# A nanobody against a DUF3572 domain-containing protein

A glutamate stands on a short loop at one edge of the binding site on this DUF3572 domain-containing protein. Beside its negative charge lies a helical surface of small residues and leucines, with an arginine at the other edge. The binder is a 123-residue nanobody, numbered sequentially along its chain rather than by an antibody scheme.

Target: MPFSADRAEVLGLKALTWLAGNEELLPIFLGSSGASLSDLRDRVNDPEFLGAVLDFLLMDDSWVMAFCDHEGVPYPSLVEARATLPGGEQVHWT

Starting nanobody: QVQLVESGGGLVQAGGSLRLSCAASGRTDDIVNTAWFRQAPGKEREFVAAVNFIDTTHYADSVKGRFTISRDNAKNTVFLQMNSLKPEDTAVYYCAAKESSSYDFSPGRFDYWGQGTQVTVSS

Modelled complex:
Amino acid sequence: MPFSADRAEVLGLKALTWLAGNEELLPIFLGSSGASLSDLRDRVNDPEFLGAVLDFLLMDDSWVMAFCDHEGVPYPSLVEARATLPGGEQVHWT
Amino acid sequence: QVQLVESGGGLVQAGGSLRLSCAASGRTDDIVNTAWFRQAPGKEREFVAAVNFIDTTHYADSVKGRFTISRDNAKNTVFLQMNSLKPEDTAVYYCAAKESSSYDFSPGRFDYWGQGTQVTVSS
Repeated sequence: MPFSADRAEVLGLKALTWLAGNEELLPIFLGSSGASLSDLRDRVNDPEFLGAVLDFLLMDDSWVMAFCDHEGVPYPSLVEARATLPGGEQVHWT
Repeated sequence: QVQLVESGGGLVQAGGSLRLSCAASGRTDDIVNTAWFRQAPGKEREFVAAVNFIDTTHYADSVKGRFTISRDNAKNTVFLQMNSLKPEDTAVYYCAAKESSSYDFSPGRFDYWGQGTQVTVSS
């Protein structure tokens, strides 16, 4: 079954919420992405921004595992969600 | 430095409603979590509700379904809407804020505190 856009956005928002409560990773995301706290506030419902959050987590297997274990979802779910959100197929997969 | 000022407390009959406000001033851009705590006479200060910079909310079990925390980012103000009030809700309510993003809402984790506002619920 294809991963739906709605499911991908829900998982992306859950990833953002998890990241927002992570004292160690949140500063790393802000520093590497150039995003500010106000960007996170303003773009929490922006699917392209949610995709960027998933891109960040996907940089490190331990971060993927920590988030997925927290949510009780299979590890491949993050890759599938990223591929479904805007920008997920065009840059890295063709 | 951040200053927090609570308002909206008072006397209300059981079953009634009150809306508390917490206005933040100073270097508010660094605040990530804002929360309400309460302390009744002879009891320890207890967590009531929290909201963060992306509107994620947390509630103590004793207030779920009756209280709603919300944030107005434009005004640097956090609200606590308290419905279906009970005499057990009588306490001094404190606004608190922290720069830490963690979801650990222990009182010792909060950097800034207001002066408190009294809420009294008569039977």

All structures and outcomes here are computed: a prediction, not an experiment, decides how each change fares.

At the start, the nanobody's CDR3 loop supplies the hydrogen bonds: Ser100 and Ser102 to the target's Glu23, Ser101 to the backbone of Ala20, and Tyr103 to the backbone of Thr17. In CDR2, Phe53 and Ile54 cover the target's Ala20, Leu40 and their neighbours, while Thr56 rests on Thr17. Each round changes the nanobody and compares it with the template, the best design so far, which stays in place unless bettered.

## Round 1: Asn52Phe, Ser101Asp, Tyr103Val

With Asn52Phe, Ser101Asp and Tyr103Val, predicted affinity falls sharply. In the template, Asn52 grazes the target's Ala20, Ser101 and Tyr103 bond to target backbone, and Tyr103 also lies against Gly21. The variant cannot be placed reliably. Valine has no hydrogen-bonding side chain and aspartate brings negative charge near Glu23, so either could contribute.

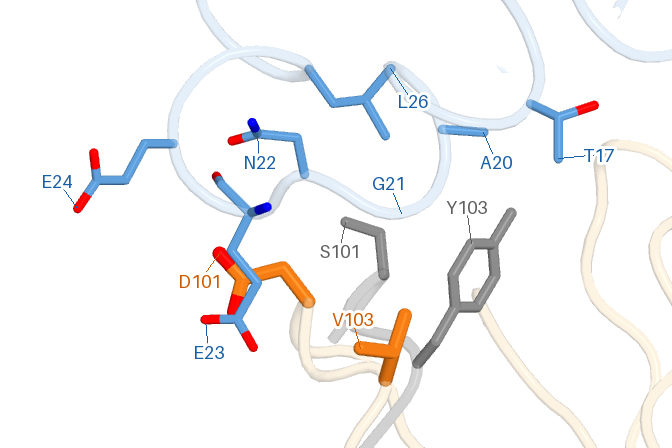
Ser101Asp and Tyr103Val, overlaid on the template's pose near Thr17, Ala20 and Glu23, with old side chains gray, new ones orange and target residues blue. The close-ups each come from a single predicted structure, whose polar contacts are dashed; the text follows the consensus of the predictions, so the two can differ.

## Round 2: Val32Ala, Phe53Val, Ser106Gly

Val32Ala, Phe53Val and Ser106Gly raise predicted affinity, and all three enter the template. Phe53 spans the target's Ala20, Leu37 and Leu40, whereas Val53 meets only Leu37. Ala32 gives up a faint touch on Leu37, and position 106 makes no steady contact in either form. Smaller side chains may let the loops settle better, but the contacts alone do not explain the gain.

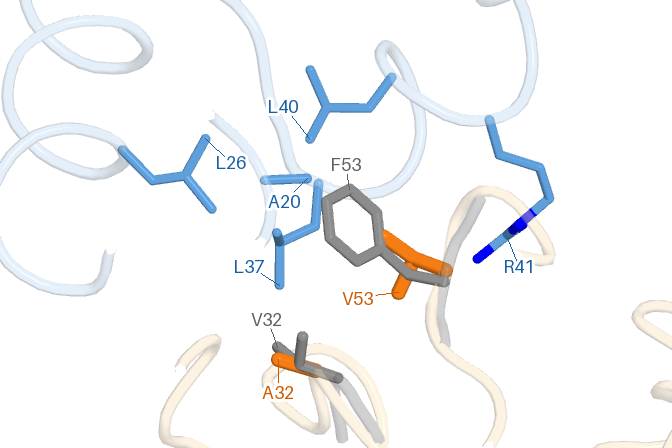
Phe53Val and Val32Ala beside the target's Ala20, Leu37 and Leu40.

## Round 3: Ser100Asp, Ser101Thr, Tyr103Arg

Combining Ser100Asp, Ser101Thr and Tyr103Arg brings a steep fall in predicted affinity. The three original CDR3 residues bond to the target's Glu23, Ala20 and Thr17 respectively, and without them no dependable complex emerges. Aspartate is a plausible liability, since it replaces a hydrogen-bond donor with a charge that repels glutamate.

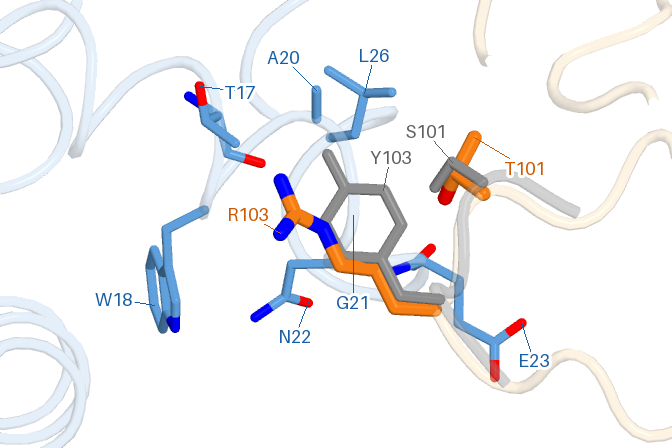
Tyr103Arg and Ser101Thr, overlaid on the template's pose near Thr17, Ala20 and Gly21.

## Round 4: Val53Phe, Thr56Leu, Ser101Thr

After Val53Phe, Thr56Leu and Ser101Thr, predicted affinity falls a long way. The template's contacts here are with the target's Leu37, Thr17 and Ala20; the variant's are uncertain. The starting design accommodates Phe53, which shifts suspicion toward the other changes. Threonine keeps serine's hydroxyl, but its extra methyl may crowd the approach to Ala20.

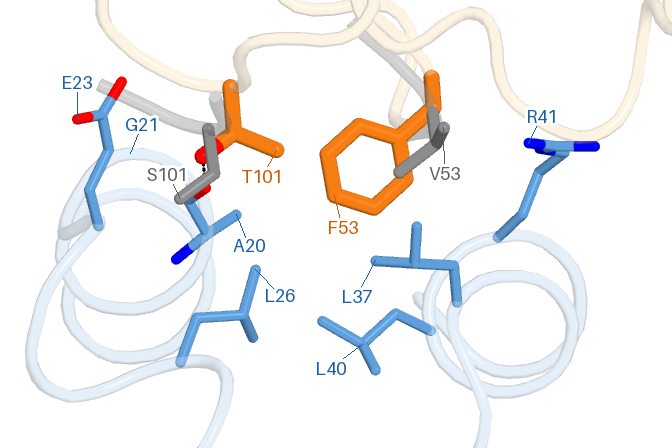
Ser101Thr and Val53Phe with the target's Ala20, Glu23 and Leu37.

## Round 5: Val53Ile, Ser101Arg, Arg109Tyr

Val53Ile, Ser101Arg and Arg109Tyr together send predicted affinity far down. In the template, Arg109 of CDR3 forms a salt bridge with the target's Glu23, which neutral tyrosine cannot reproduce. Arginine at 101 also puts a long chain where a short one bonds to Ala20, and isoleucine adds bulk by Leu37. With no trustworthy pose, these effects cannot be separated.

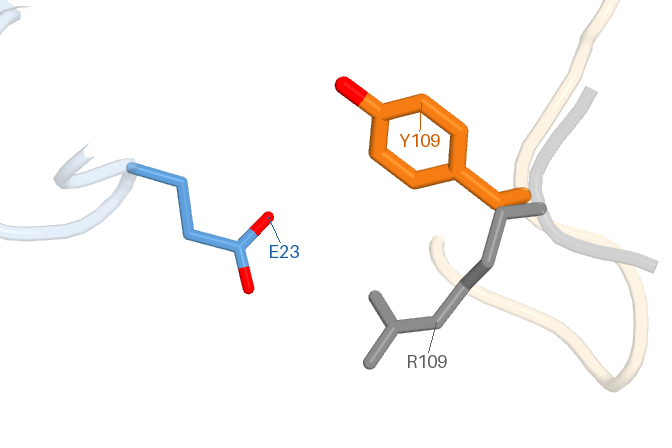
Arg109Tyr, overlaid on the template's pose beside Glu23.

## Round 6: Asn52His, Thr56Ile, Gly108Ser

With Asn52His, Thr56Ile and Gly108Ser, predicted affinity rises, and the trio is carried forward. Where Asn52 only brushes the target's Ala20, His52 packs against it and hydrogen-bonds to its backbone. Ile56 keeps the contact with Thr17, whose methyl group suits a nonpolar partner. Position 108 stays clear of the target, and Ile54 loses a contact with Leu16. The histidine's new bond is the likeliest source of the gain, though it is not tested alone.

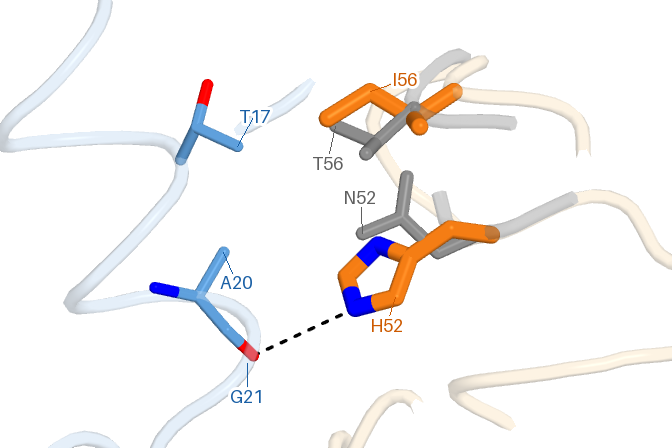
Asn52His and Thr56Ile with the target's Thr17, Ala20 and Gly21.

## Round 7: Ala32Val, Ile54Trp, Asp55Glu

Predicted affinity with Ala32Val, Ile54Trp and Asp55Glu falls heavily. The template's Ile54 sits on the target's Ala20 and Leu40, Asp55 lies against Arg41, and Ala32 has no steady partner. The variant finds no clear binding position. Glutamate preserves the charge and Val32 is present at the start, so tryptophan's bulk is the leading suspect.

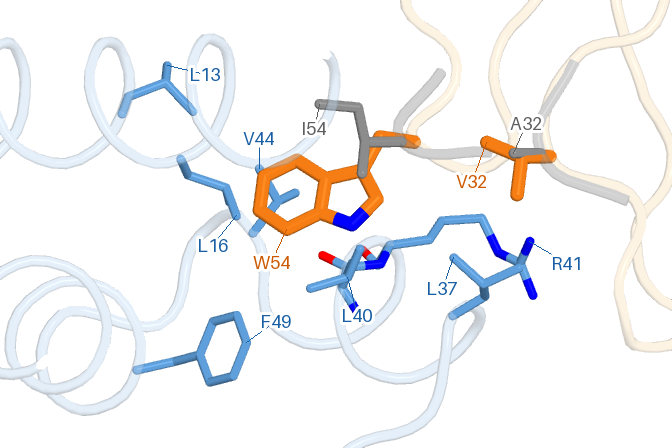
Ile54Trp and Ala32Val, overlaid on the template's pose near Leu37, Leu40 and Arg41.

## Round 8: Pro107Glu

Pro107Glu leaves predicted affinity about level and is not adopted. Neither side chain makes steady contact with the target, which probably explains why this CDR3 position tolerates both a new charge and the loss of proline's rigidity.

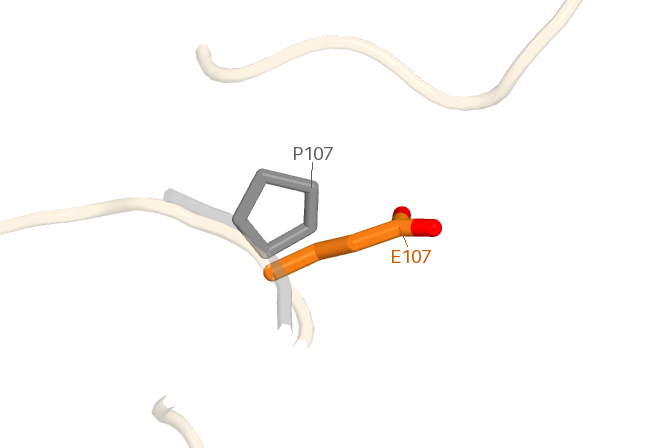
Pro107Glu, with no target residue close enough to draw.

## Round 9: Ile54Leu, Ser100Asn, Tyr103Ser

Ile54Leu, Ser100Asn and Tyr103Ser cause a large fall in predicted affinity. They disturb contacts with the target's Ala20 and Leu40, with Glu23, and with Thr17 and Gly21, and the resulting pose is too uncertain to read. Leucine merely moves a branch, but serine at 103 is probably too short to span the distance tyrosine does.

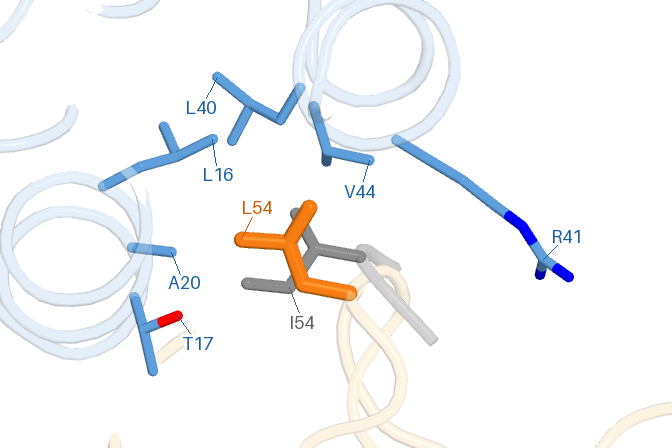
Ile54Leu among the target's Leu16, Ala20 and Leu40.

## Round 10: Ser100Asn, Tyr103Ser, Arg109Asn

When Ser100Asn and Tyr103Ser are joined by Arg109Asn, predicted affinity again falls far. The salt bridge to the target's Glu23 loses its positive partner, the ring over Gly21 is gone, and no convincing complex forms. Ile54 is intact here, suggesting that the two shared changes may be enough to account for the previous round.

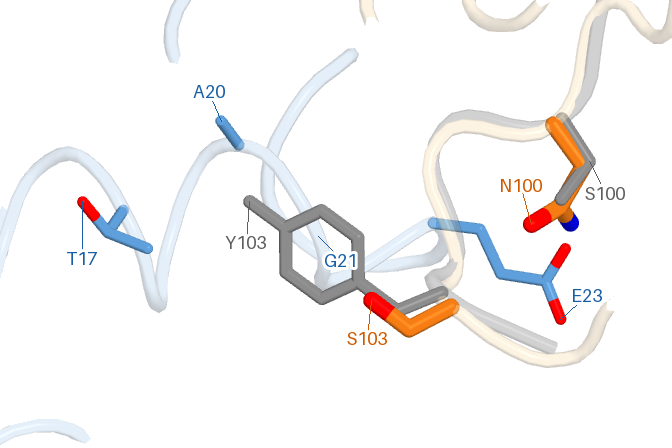
Tyr103Ser and Ser100Asn, overlaid on the template's pose near Thr17, Gly21 and Glu23.

## Round 11: Val53Ile, Ile54Thr, Ser100Asn

For Val53Ile, Ile54Thr and Ser100Asn, the fall in predicted affinity is severe. Ile53 only skims the target's Leu37, Leu40 and Arg41, where valine sits firmly on Leu37. Thr54 holds Leu40 but loses Ala20. Asn100 keeps the hydrogen bond to Glu23 and also packs against it, so loosened nonpolar packing in CDR2 is the more apparent cause.

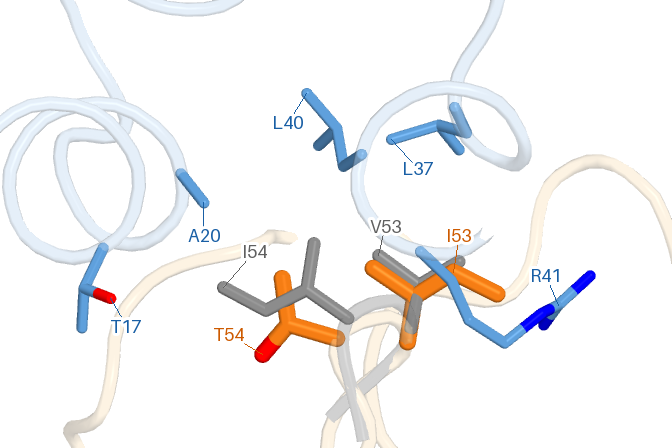
Ile54Thr and Val53Ile facing the target's Ala20, Leu37 and Leu40.

## Round 12: Ser100Phe

Ser100Phe alone makes predicted affinity fall drastically. Serine hydrogen-bonds to the target's Glu23, while the phenylalanine variant has no reliable pose. A bulky ring with no donor group appears to be a poor neighbour for a carboxylate.

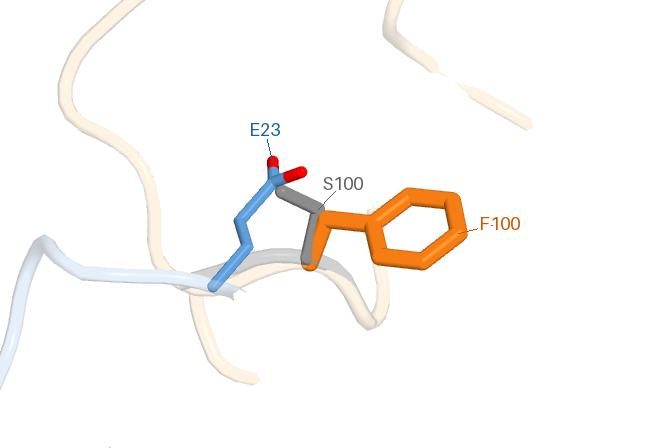
Ser100Phe beside the target's Glu23.

## Round 13: Asp29Tyr, Val53Leu, Ser100Pro

Under Asp29Tyr, Val53Leu and Ser100Pro, predicted affinity falls well below the template's. Asp29 in CDR1 lightly touches the target's Leu37 and Val53 packs there; the replacements cannot be located with confidence. Proline cannot donate a hydrogen bond to Glu23 and may also distort CDR3.

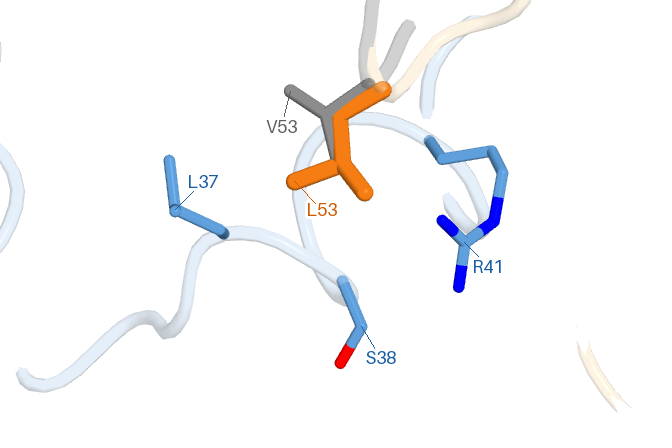
Val53Leu, overlaid on the template's pose near Leu37, Ser38 and Arg41.

## Round 14: Asp29Phe, Ile56Met, Ser101Thr

Asp29Phe, Ile56Met and Ser101Thr lower predicted affinity greatly. The original residues meet the target's Leu37, Thr17 and Ala20 respectively, and the variant's placement is unresolved. Thr101 again accompanies a large loss, with different companions, which strengthens the case for crowding at this position without proving it.

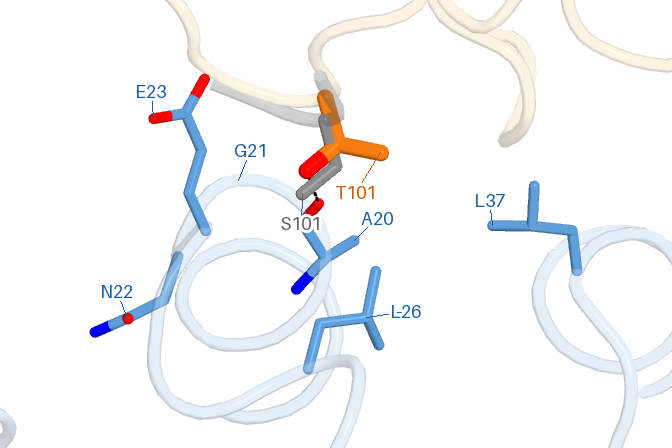
Ser101Thr near the target's Ala20, Gly21 and Glu23.

## Round 15: His58Phe

With His58Phe, predicted affinity holds roughly steady, and the template keeps histidine. This CDR2 position has no lasting target contact with either ring, so its polarity seems to matter little.

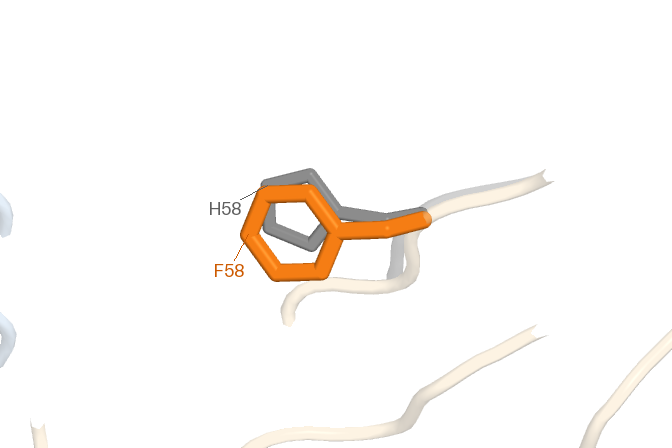
His58Phe, with no target residue within drawing range.

## Round 16: Tyr103Asn

Tyr103Asn by itself produces a steep fall in predicted affinity. Tyrosine bonds to the backbone of the target's Thr17 and packs on Thr17 and Gly21; with asparagine, no credible pose remains. Glycine has no side chain, leaving a flat spot that suits a ring. Asparagine can form hydrogen bonds but probably lacks the reach and surface.

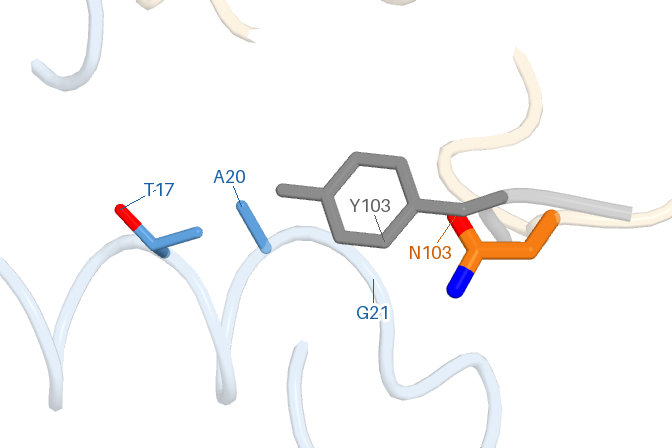
Tyr103Asn by the target's Thr17, Ala20 and Gly21.

## Round 17: Asp30Arg, Asp55Glu, Tyr103Trp

With Asp30Arg, Asp55Glu and Tyr103Trp, predicted affinity falls markedly. The template's Asp30 just reaches the target's Leu37, Asp55 meets Arg41, and Tyr103 holds Thr17 and Gly21; the variant has no settled position. Tryptophan is aromatic but wider, with its donor placed differently. That may spoil the fit, although the other changes could share responsibility.

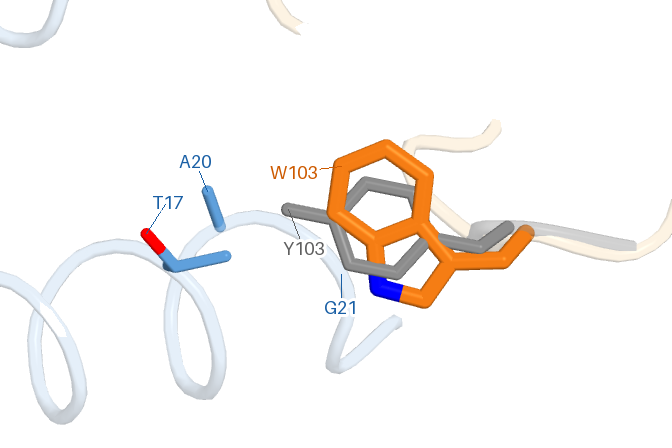
Tyr103Trp by the target's Thr17, Ala20 and Gly21.

## Round 18: Phe105Tyr

Phe105Tyr makes predicted affinity rise, and it joins the template. Neither ring touches the target steadily, so the contacts offer no explanation. The added hydroxyl may help shape CDR3, but that is conjecture.

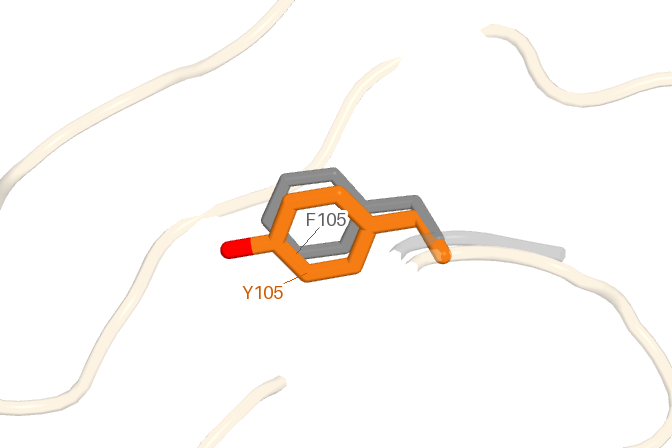
Phe105Tyr, with no target residue near enough to show.

## What the target wants from a binder

The best design carries Val32Ala, Asn52His, Phe53Val, Thr56Ile, Phe105Tyr, Ser106Gly and Gly108Ser. Its predicted affinity is far above that of the start, and its interface is modelled with moderate confidence.

Final nanobody: QVQLVESGGGLVQAGGSLRLSCAASGRTDDIANTAWFRQAPGKEREFVAAVHVIDITHYADSVKGRFTISRDNAKNTVFLQMNSLKPEDTAVYYCAAKESSSYDYGPSRFDYWGQGTQVTVSS

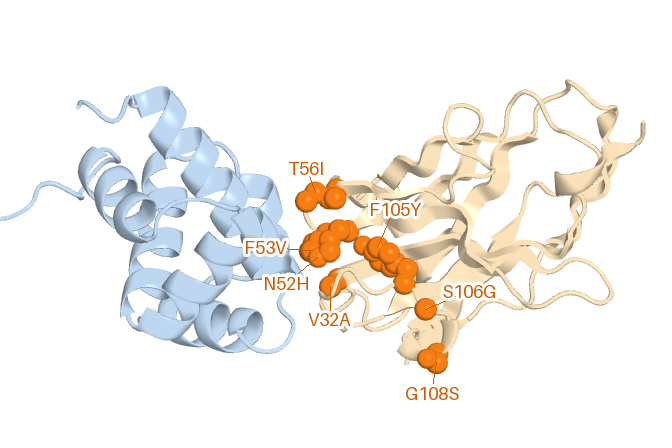
The final complex, with the target pale blue, the nanobody pale orange and side chains that differ from the start as orange spheres.

The predictions favor side chains that hydrogen-bond to the target's backbone: the nanobody's His52 and Ser101 at Ala20, and Tyr103 at Thr17, with its ring over Gly21. Around the target's Glu23 they favor a small donor at 100 and a positive charge at 109, with Ser102 packed alongside. The evidence is firmest for Ser100 and Tyr103, each tested by a single change.

On the nonpolar patch, they favor compact, branched side chains in CDR2: Val53 on the target's Leu37, Ile54 on Thr17, Ala20 and Leu40, and Ile56 on Thr17. The target's Arg41 meets Asp55 and the backbone of Val53. It also lies near the like charge of the nanobody's framework Arg71, a pairing left untested.

The predictions argue against a bulky nonpolar ring at 100 and a short side chain at 103. Less directly, they disfavor enlarging Ser101, replacing Ile54 or removing the charge of Arg109. Away from the interface, the changes tried at 58 and 107 are neutral, while tyrosine is favored at 105.